Mutating a minibinder against a Corynebacterium HNH domain-containing protein

Target sequence: MGRRKKMPVEVARVVGDRAAGRCEAMVFPVCTGGAEQLHHRKYRSRGGEHTVTNLVFICKACHDWAHAHPKESAEIGLSVHTWQEPGEVPVAYRGRPAVLDDAGGVTYSIMEG

Starting minibinder sequence: QLSYEELKNMSVEEFIRLLDEEGPDEAKRIAEEAKKNGDTEIERLLNFVVQRLQKSASLPNPEALFRESAHYFLYKVKLILKRRQ

This is the structural model for those sequences.
Amino acid sequence: MGRRKKMPVEVARVVGDRAAGRCEAMVFPVCTGGAEQLHHRKYRSRGGEHTVTNLVFICKACHDWAHAHPKESAEIGLSVHTWQEPGEVPVAYRGRPAVLDDAGGVTYSIMEG
Amino acid sequence: QLSYEELKNMSVEEFIRLLDEEGPDEAKRIAEEAKKNGDTEIERLLNFVVQRLQKSASLPNPEALFRESAHYFLYKVKLILKRRQ
């Protein structure tokens, strides 16, 4: 039970590999581009866990924006409600809605070309 | 030279090719054309993409950055056009 507060190394690795050094939020117009901070979509204080689907690696500007704009963050899935599962809630992943999985996969919503 | 109207209908691969061949100067020109036509939504969005492309040398994998920016731009343009119907 004992390591809930500590980021598992494997989770950080998968999220880091998924991000590849670039911000995963890309919030218009604030994004500065770099992957700088791990952001919990469901806050730890509300039961959010260190999981690949709950974490996005984002720039400081996007992180600050997400905390300053709770309604908009929830609308685009950068924050999720306590009753939601992060892997089931779409997130504006680099500006386009996508569902994340525990293997580091990103599945974008279908759009006509 | 690609017109503002042609950009609205462009495919992702066409936009990626434009960014690779013409660079940010052509995107800036199209943003100015959108502004002239009163389309501040597309102007602001394209200016955001231009700023990302200008910072590409400071970020890892500039080719991935270009592709991400192209997908983002065209997705947002399609949302804007659908809303206007």

All structures and binding effects described here are predicted by computer, not measured in a laboratory.

Step 1. The starting design is the first incumbent, the best design so far. H71Y replaces a histidine in binder helix 5 that rests against target R96. The predicted effect is strongly negative, and the incumbent stays. The variant cannot be placed reliably on the target, so there are no new contacts to inspect. Tyrosine's larger ring may fit poorly beside the arginine.

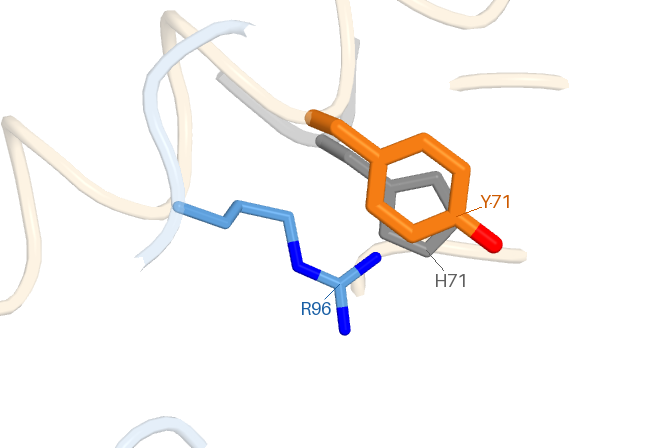
H71Y beside target R96, with the old side chain gray, the new one orange and target residues blue, as in every close-up. The close-ups each come from a single predicted structure, whose polar contacts are dashed; some don't hold up in repeat predictions, and the text doesn't count them.

Step 2. L59E puts a charge on a binder loop residue that touches target G33, while K78R changes a helix 5 lysine that grazes target M111. Together they have a strongly negative predicted effect and are discarded. No dependable complex emerges. Glutamate may be costly to shield from water against the target loop, but neither mutation is isolated.

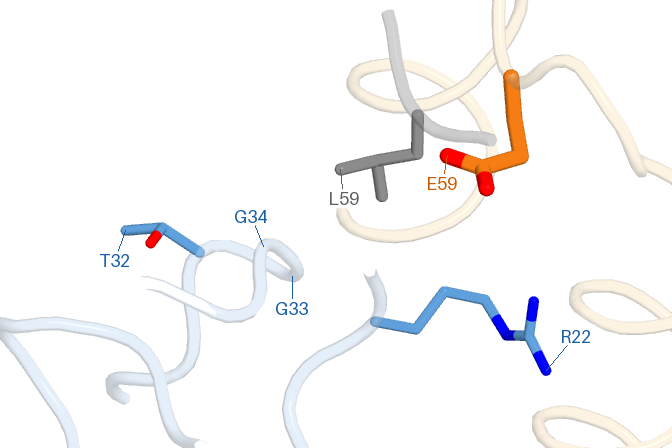
L59E overlaid on the earlier design's pose, near target R22 and T32 to G34.

Step 3. F48L alters binder helix 4, where phenylalanine lies against target M26, F28, P29 and C31. The predicted effect is negative by a wide margin, so F48 stays. The variant's position on the target is uncertain. Leucine is also hydrophobic, which suggests that this nonpolar patch needs the size or flat face of an aromatic ring.

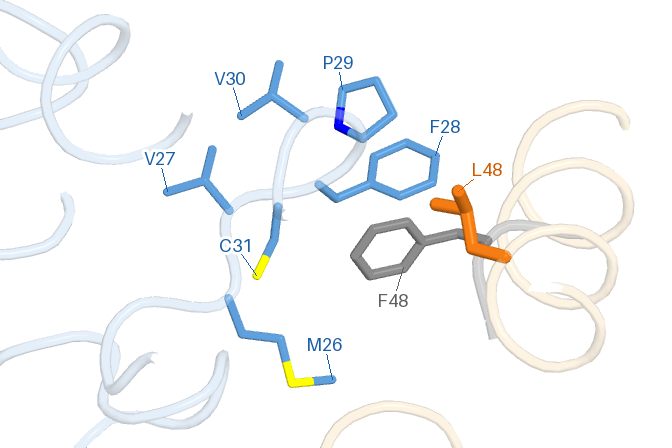
F48L overlaid on the earlier design's pose, with target M26 through C31.

Step 4. F48A removes that same ring from the target's nonpolar patch, and K55L replaces a helix 4 lysine that brushes target T32. The pair is rejected, with a large negative predicted effect. No reliable binding arrangement is found. Given step 3, losing the ring could be enough to explain this, and the contribution of K55L is unknown.

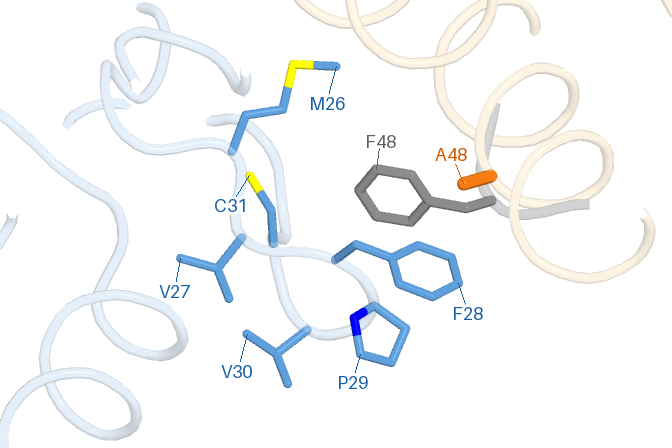
F48A superimposed on the earlier design's pose, beside target M26 through C31.

Step 5. E22L in binder helix 2 and Q54S in helix 4 replace residues that have no lasting contact with the target. The predicted effect is roughly neutral, and the incumbent is retained. Neither new side chain engages the target either, which probably explains why removing a charge and shortening a polar residue matter so little.

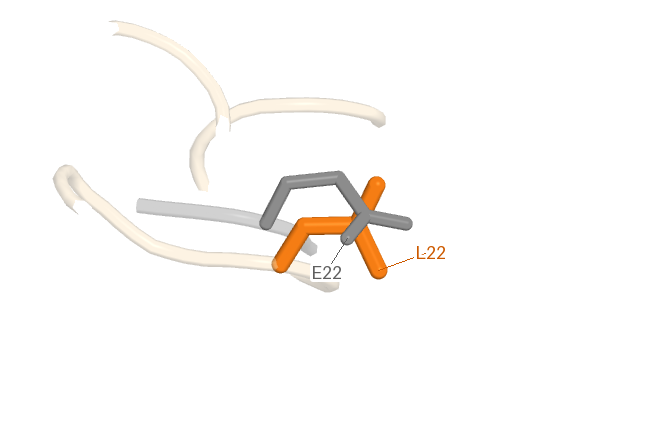
Binder mutation E22L, with no target residue near enough to draw.

Step 6. P60F and N61D change neighbors in a binder loop, where proline contacts target G21 and asparagine only skims target R22. The predicted effect is positive, and both enter the incumbent. Neither new residue holds a steady target contact. Elsewhere, binder R52 now meets target C31 and G33 and hydrogen-bonds to the G33 backbone, while binder L59 loses its contact with that glycine. Replacing a rigid proline or adding a charge may let the loop settle differently, but the credit cannot be divided.

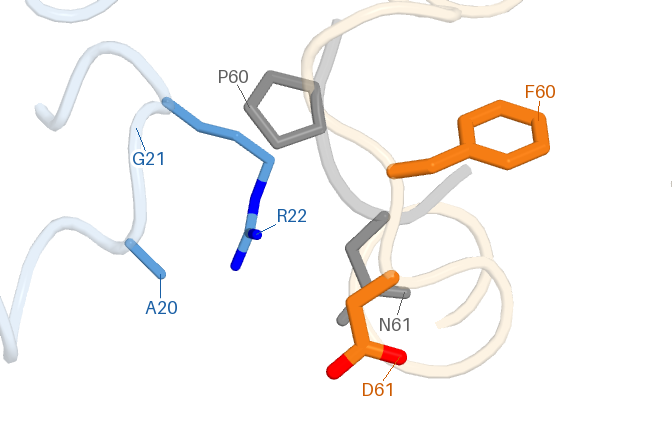
P60F and N61D with target A20, G21 and R22.

Step 7. A64S and E68D both fall in binder helix 5. The alanine lightly touches target R22, while the glutamate lies against target R22 and R94 and forms salt bridges with them. A strongly negative predicted effect rules the pair out. The complex can no longer be modelled with confidence. Aspartate keeps the charge but is one carbon shorter, so it may not reach both arginines, although A64S could also contribute.

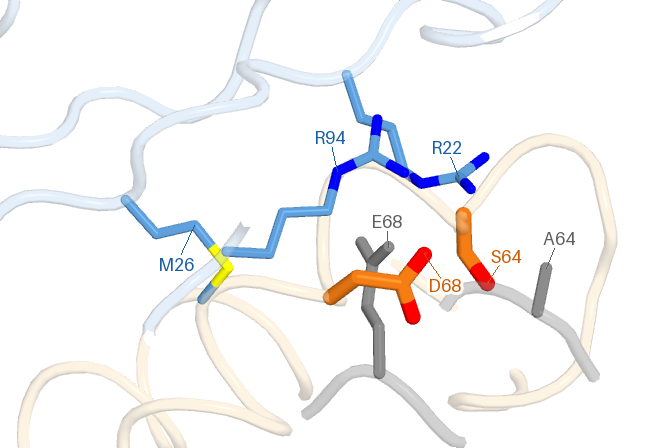
E68D and A64S overlaid on the earlier design's pose, with target R22, M26 and R94.

Step 8. L65Q replaces a helix 5 leucine in marginal contact with target R22, and K78H replaces a lysine that now rests on target M111. The predicted effect is sharply negative, and neither is kept. The variant has no well-defined placement. Glutamine may disturb nonpolar packing, or histidine may lack lysine's reach, but these possibilities cannot be separated.

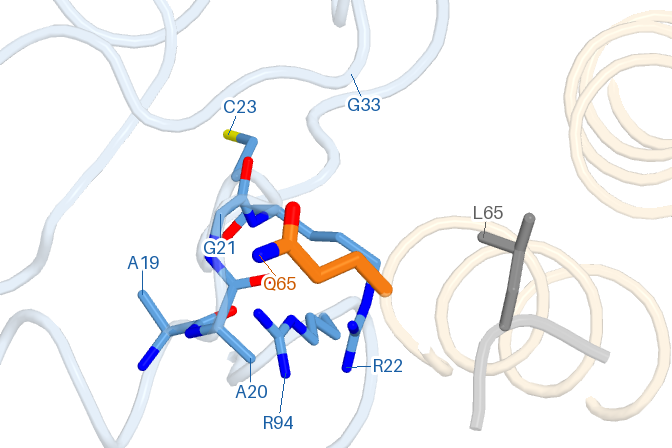
L65Q overlaid on the earlier design's pose, with target A19 to C23, G33 and R94.

Step 9. S56F replaces a small helix 4 serine that makes no consistent target contact. Here the predicted effect is positive, and the mutation is carried forward. The new ring sits against target R22 and G33. Binder K55 gains a hydrogen bond to the target T32 backbone, while binder R52 gives up its contacts with target C31 and G33 and approaches the like-charged target R22. An aromatic face can lie along both an arginine and a glycine's exposed backbone, and this added packing plausibly outweighs the costs.

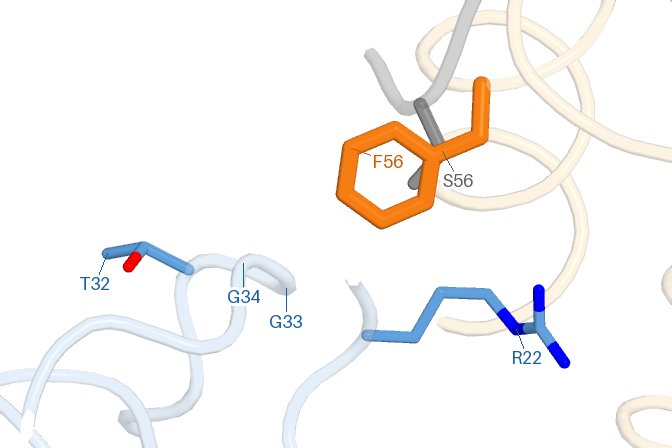
S56F with target R22, T32, G33 and G34.

Step 10. In binder helix 5, Y75D replaces a tyrosine lying against target R96, P97 and E112, and K76L replaces a lysine that just reaches target G95. Their predicted effect is strongly negative, leaving the incumbent unchanged. No trustworthy complex results. Aspartate removes a broad ring and may repel target E112, a plausible cause, though K76L may share responsibility.

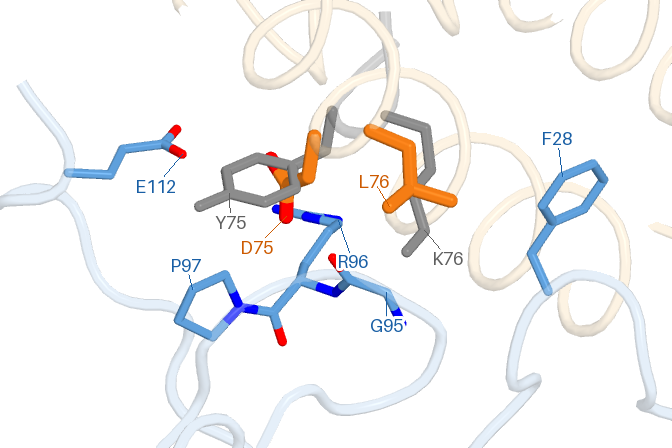
Y75D and K76L overlaid on the earlier design's pose, with target F28, G95 to P97 and E112.

Step 11. L65K and K76R change helix 5 residues that make only glancing contact with target R22 and G95, respectively. The predicted effect is large and negative, so both are dropped. The binder's placement becomes unreliable. A lysine near target R22 could be repelled. As in step 8, the leucine might also support the binder's own fold, but neither step changes it alone.

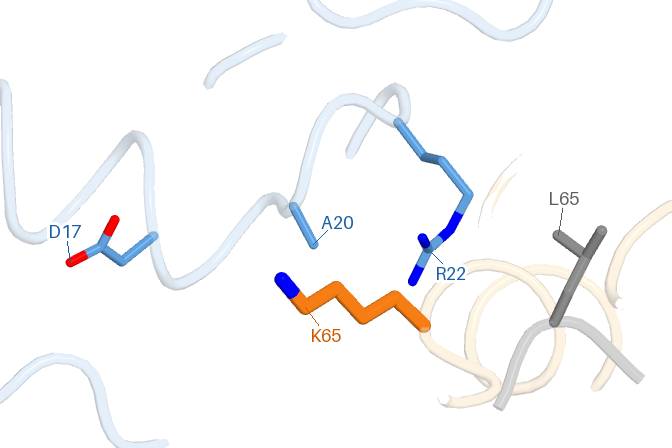
L65K superimposed on the earlier design's pose, near target D17, A20 and R22.

Step 12. F60G removes a binder loop ring that by now leans on target G21 and R22. It comes with H71Y, at a histidine that now hydrogen-bonds to target R96 as well as touching it. The combination has a strongly negative predicted effect and is set aside. Neither replacement keeps a steady target contact, and binder E68 loses its packing against target R22. Step 1 suggests that H71Y could account for the result, though glycine may also loosen the loop.

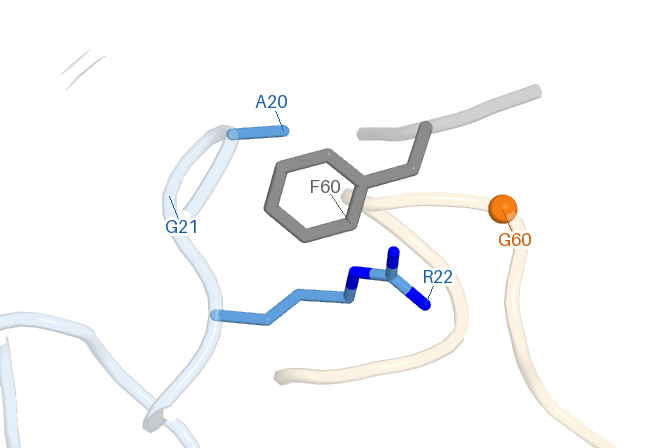
F60G with target A20, G21 and R22.

Step 13. E68Y replaces the binder glutamate that pairs with target R22 and R94, and K78R replaces a lysine now salt-bridged to target E112. The predicted effect is heavily negative, and the incumbent stands. No convincing bound arrangement appears. Tyrosine cannot offset the arginines' charge, a likely cost. However, K78R also appears in step 2 and cannot be cleared.

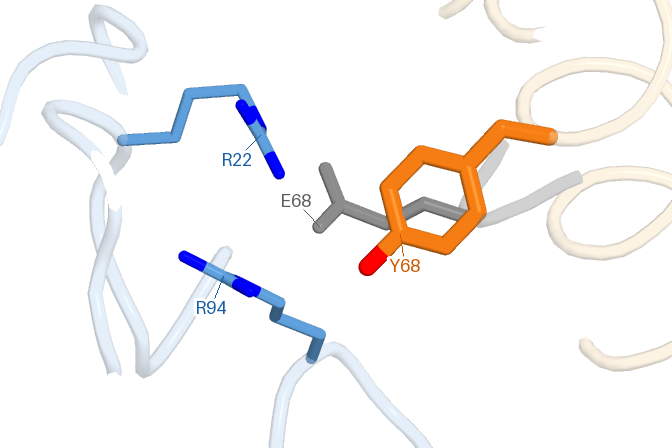
E68Y overlaid on the earlier design's pose, beside target R22 and R94.

Step 14. E6D shortens a helix 1 glutamate with no stable target contact, while F60K replaces the loop ring that meets target G21 and R22. With a positive predicted effect, this variant becomes the incumbent. Neither new residue steadily touches the target. Binder F48 regains contact with target M26, binder R52 rests against target R22, and binder K55 trades its hydrogen bond to target T32 for packing. The benefit may be indirect, with lysine suiting an exposed loop and helix 4 settling differently, but E6D could contribute too.

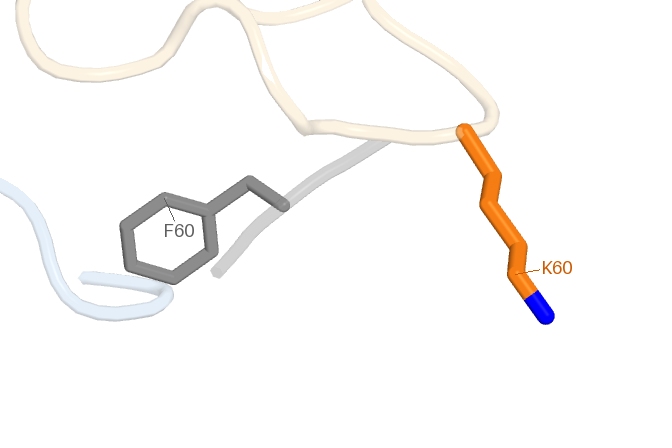
F60K with the old binder overlaid on the new pose and no target residue near enough to draw.

Step 15. In binder helix 4, R44E reverses the charge of a residue lying on target F28, and F56Y adds a hydroxyl to the ring against target R22 and G33. The predicted effect is strongly negative, and neither mutation is adopted. Binder E44 hardly reaches target F28. Binder Y56 keeps the ring's contacts and hydrogen-bonds to the backbone of target G33 and G34. Meanwhile, binder F48 loses target M26, and binder K55 exchanges its packing on target T32 and G33 for a hydrogen bond to the T32 backbone. Lost packing seems to outweigh the added hydrogen bonds, though either mutation could be responsible.

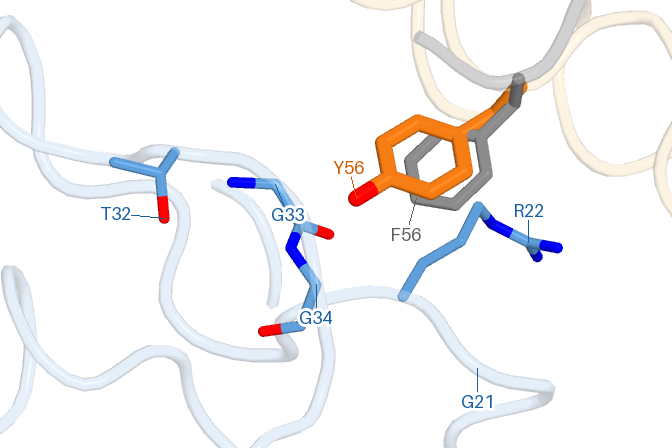
F56Y with target G21, R22 and T32 to G34.

Step 16. H71Y is now made alone on the current incumbent, whose histidine touches and hydrogen-bonds to target R96. The histidine stays, since the predicted effect is strongly negative. Tyrosine still contacts the arginine but lacks the hydrogen bond, and binder K55 shifts as in step 15. Taken with steps 1 and 12, this suggests that histidine's compact shape and hydrogen-bonding geometry suit the site better.

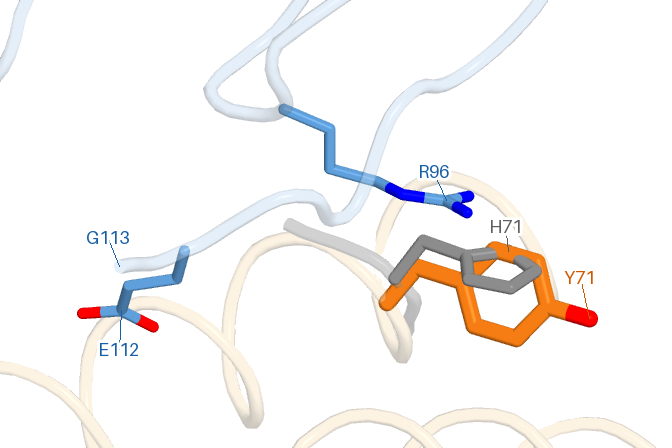
H71Y with target R96, E112 and G113.

Step 17. V12Q changes a helix 2 valine with no persistent target contact, and K55S shortens the helix 4 lysine lying along target T32 and G33. The predicted effect is negative and large, so the incumbent remains. The variant cannot be positioned with any certainty. Serine may be too short to cover the target loop, or glutamine may disturb the binder's fold.

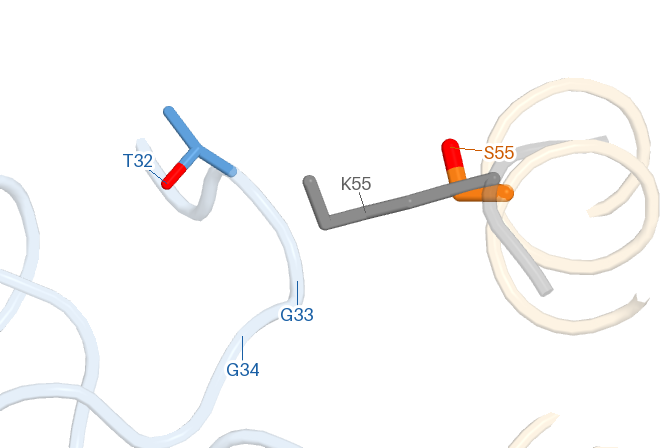
K55S overlaid on the earlier design's pose, with target T32, G33 and G34.

The best design overall is the incumbent from step 14. It carries E6D, S56F, P60K and N61D, whose combined predicted effect relative to the start is strongly positive, and its interface is modelled with confidence.

Final minibinder sequence: QLSYEDLKNMSVEEFIRLLDEEGPDEAKRIAEEAKKNGDTEIERLLNFVVQRLQKFASLKDPEALFRESAHYFLYKVKLILKRRQ

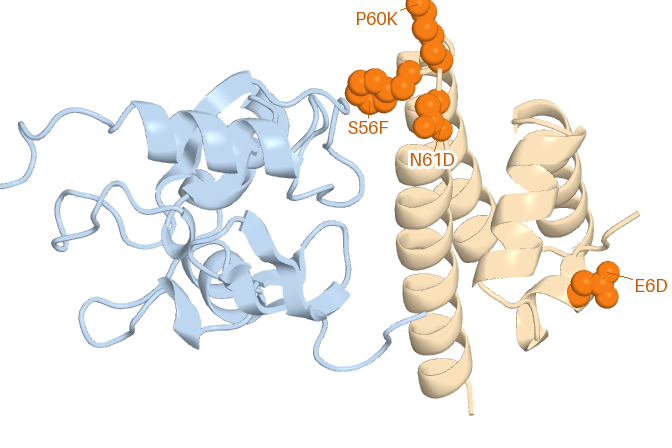
The whole final complex, with the target pale blue, the binder pale orange and side chains that differ from the start as orange spheres.

The predictions favor a binder that covers the target's loops with helix 4. Binder F48 supplies an aromatic ring for target M26, F28, P29 and C31, and even leucine is a poor substitute. Binder R44 and L45 also meet target F28, while the long side chains of binder R52 and K55 lie along target R22 and M26, and T32 and G33, respectively. Phenylalanine at binder position 56, against target R22 and G33, is the one gain traced to a single mutation.

On helix 5, the predictions favor E68 to pair with target R22 and R94, and H71 to hydrogen-bond to target R96. Binder Y75 spreads its ring over target G95 to P97 and M111, with binder K78 also reaching that methionine. Binder Y72 contacts target M26, R94 and G95 but is never varied. The binder's loop position 60 need not touch the target at all.

The clearest changes to avoid are shrinking binder F48 and putting tyrosine at position 71. Paired mutations argue more tentatively against shortening or neutralizing E68, placing acids at positions 44 or 75, making L65 polar, or replacing K55 or K78. In these models, extra hydrogen bonds are no assurance of better predicted binding when close packing is lost.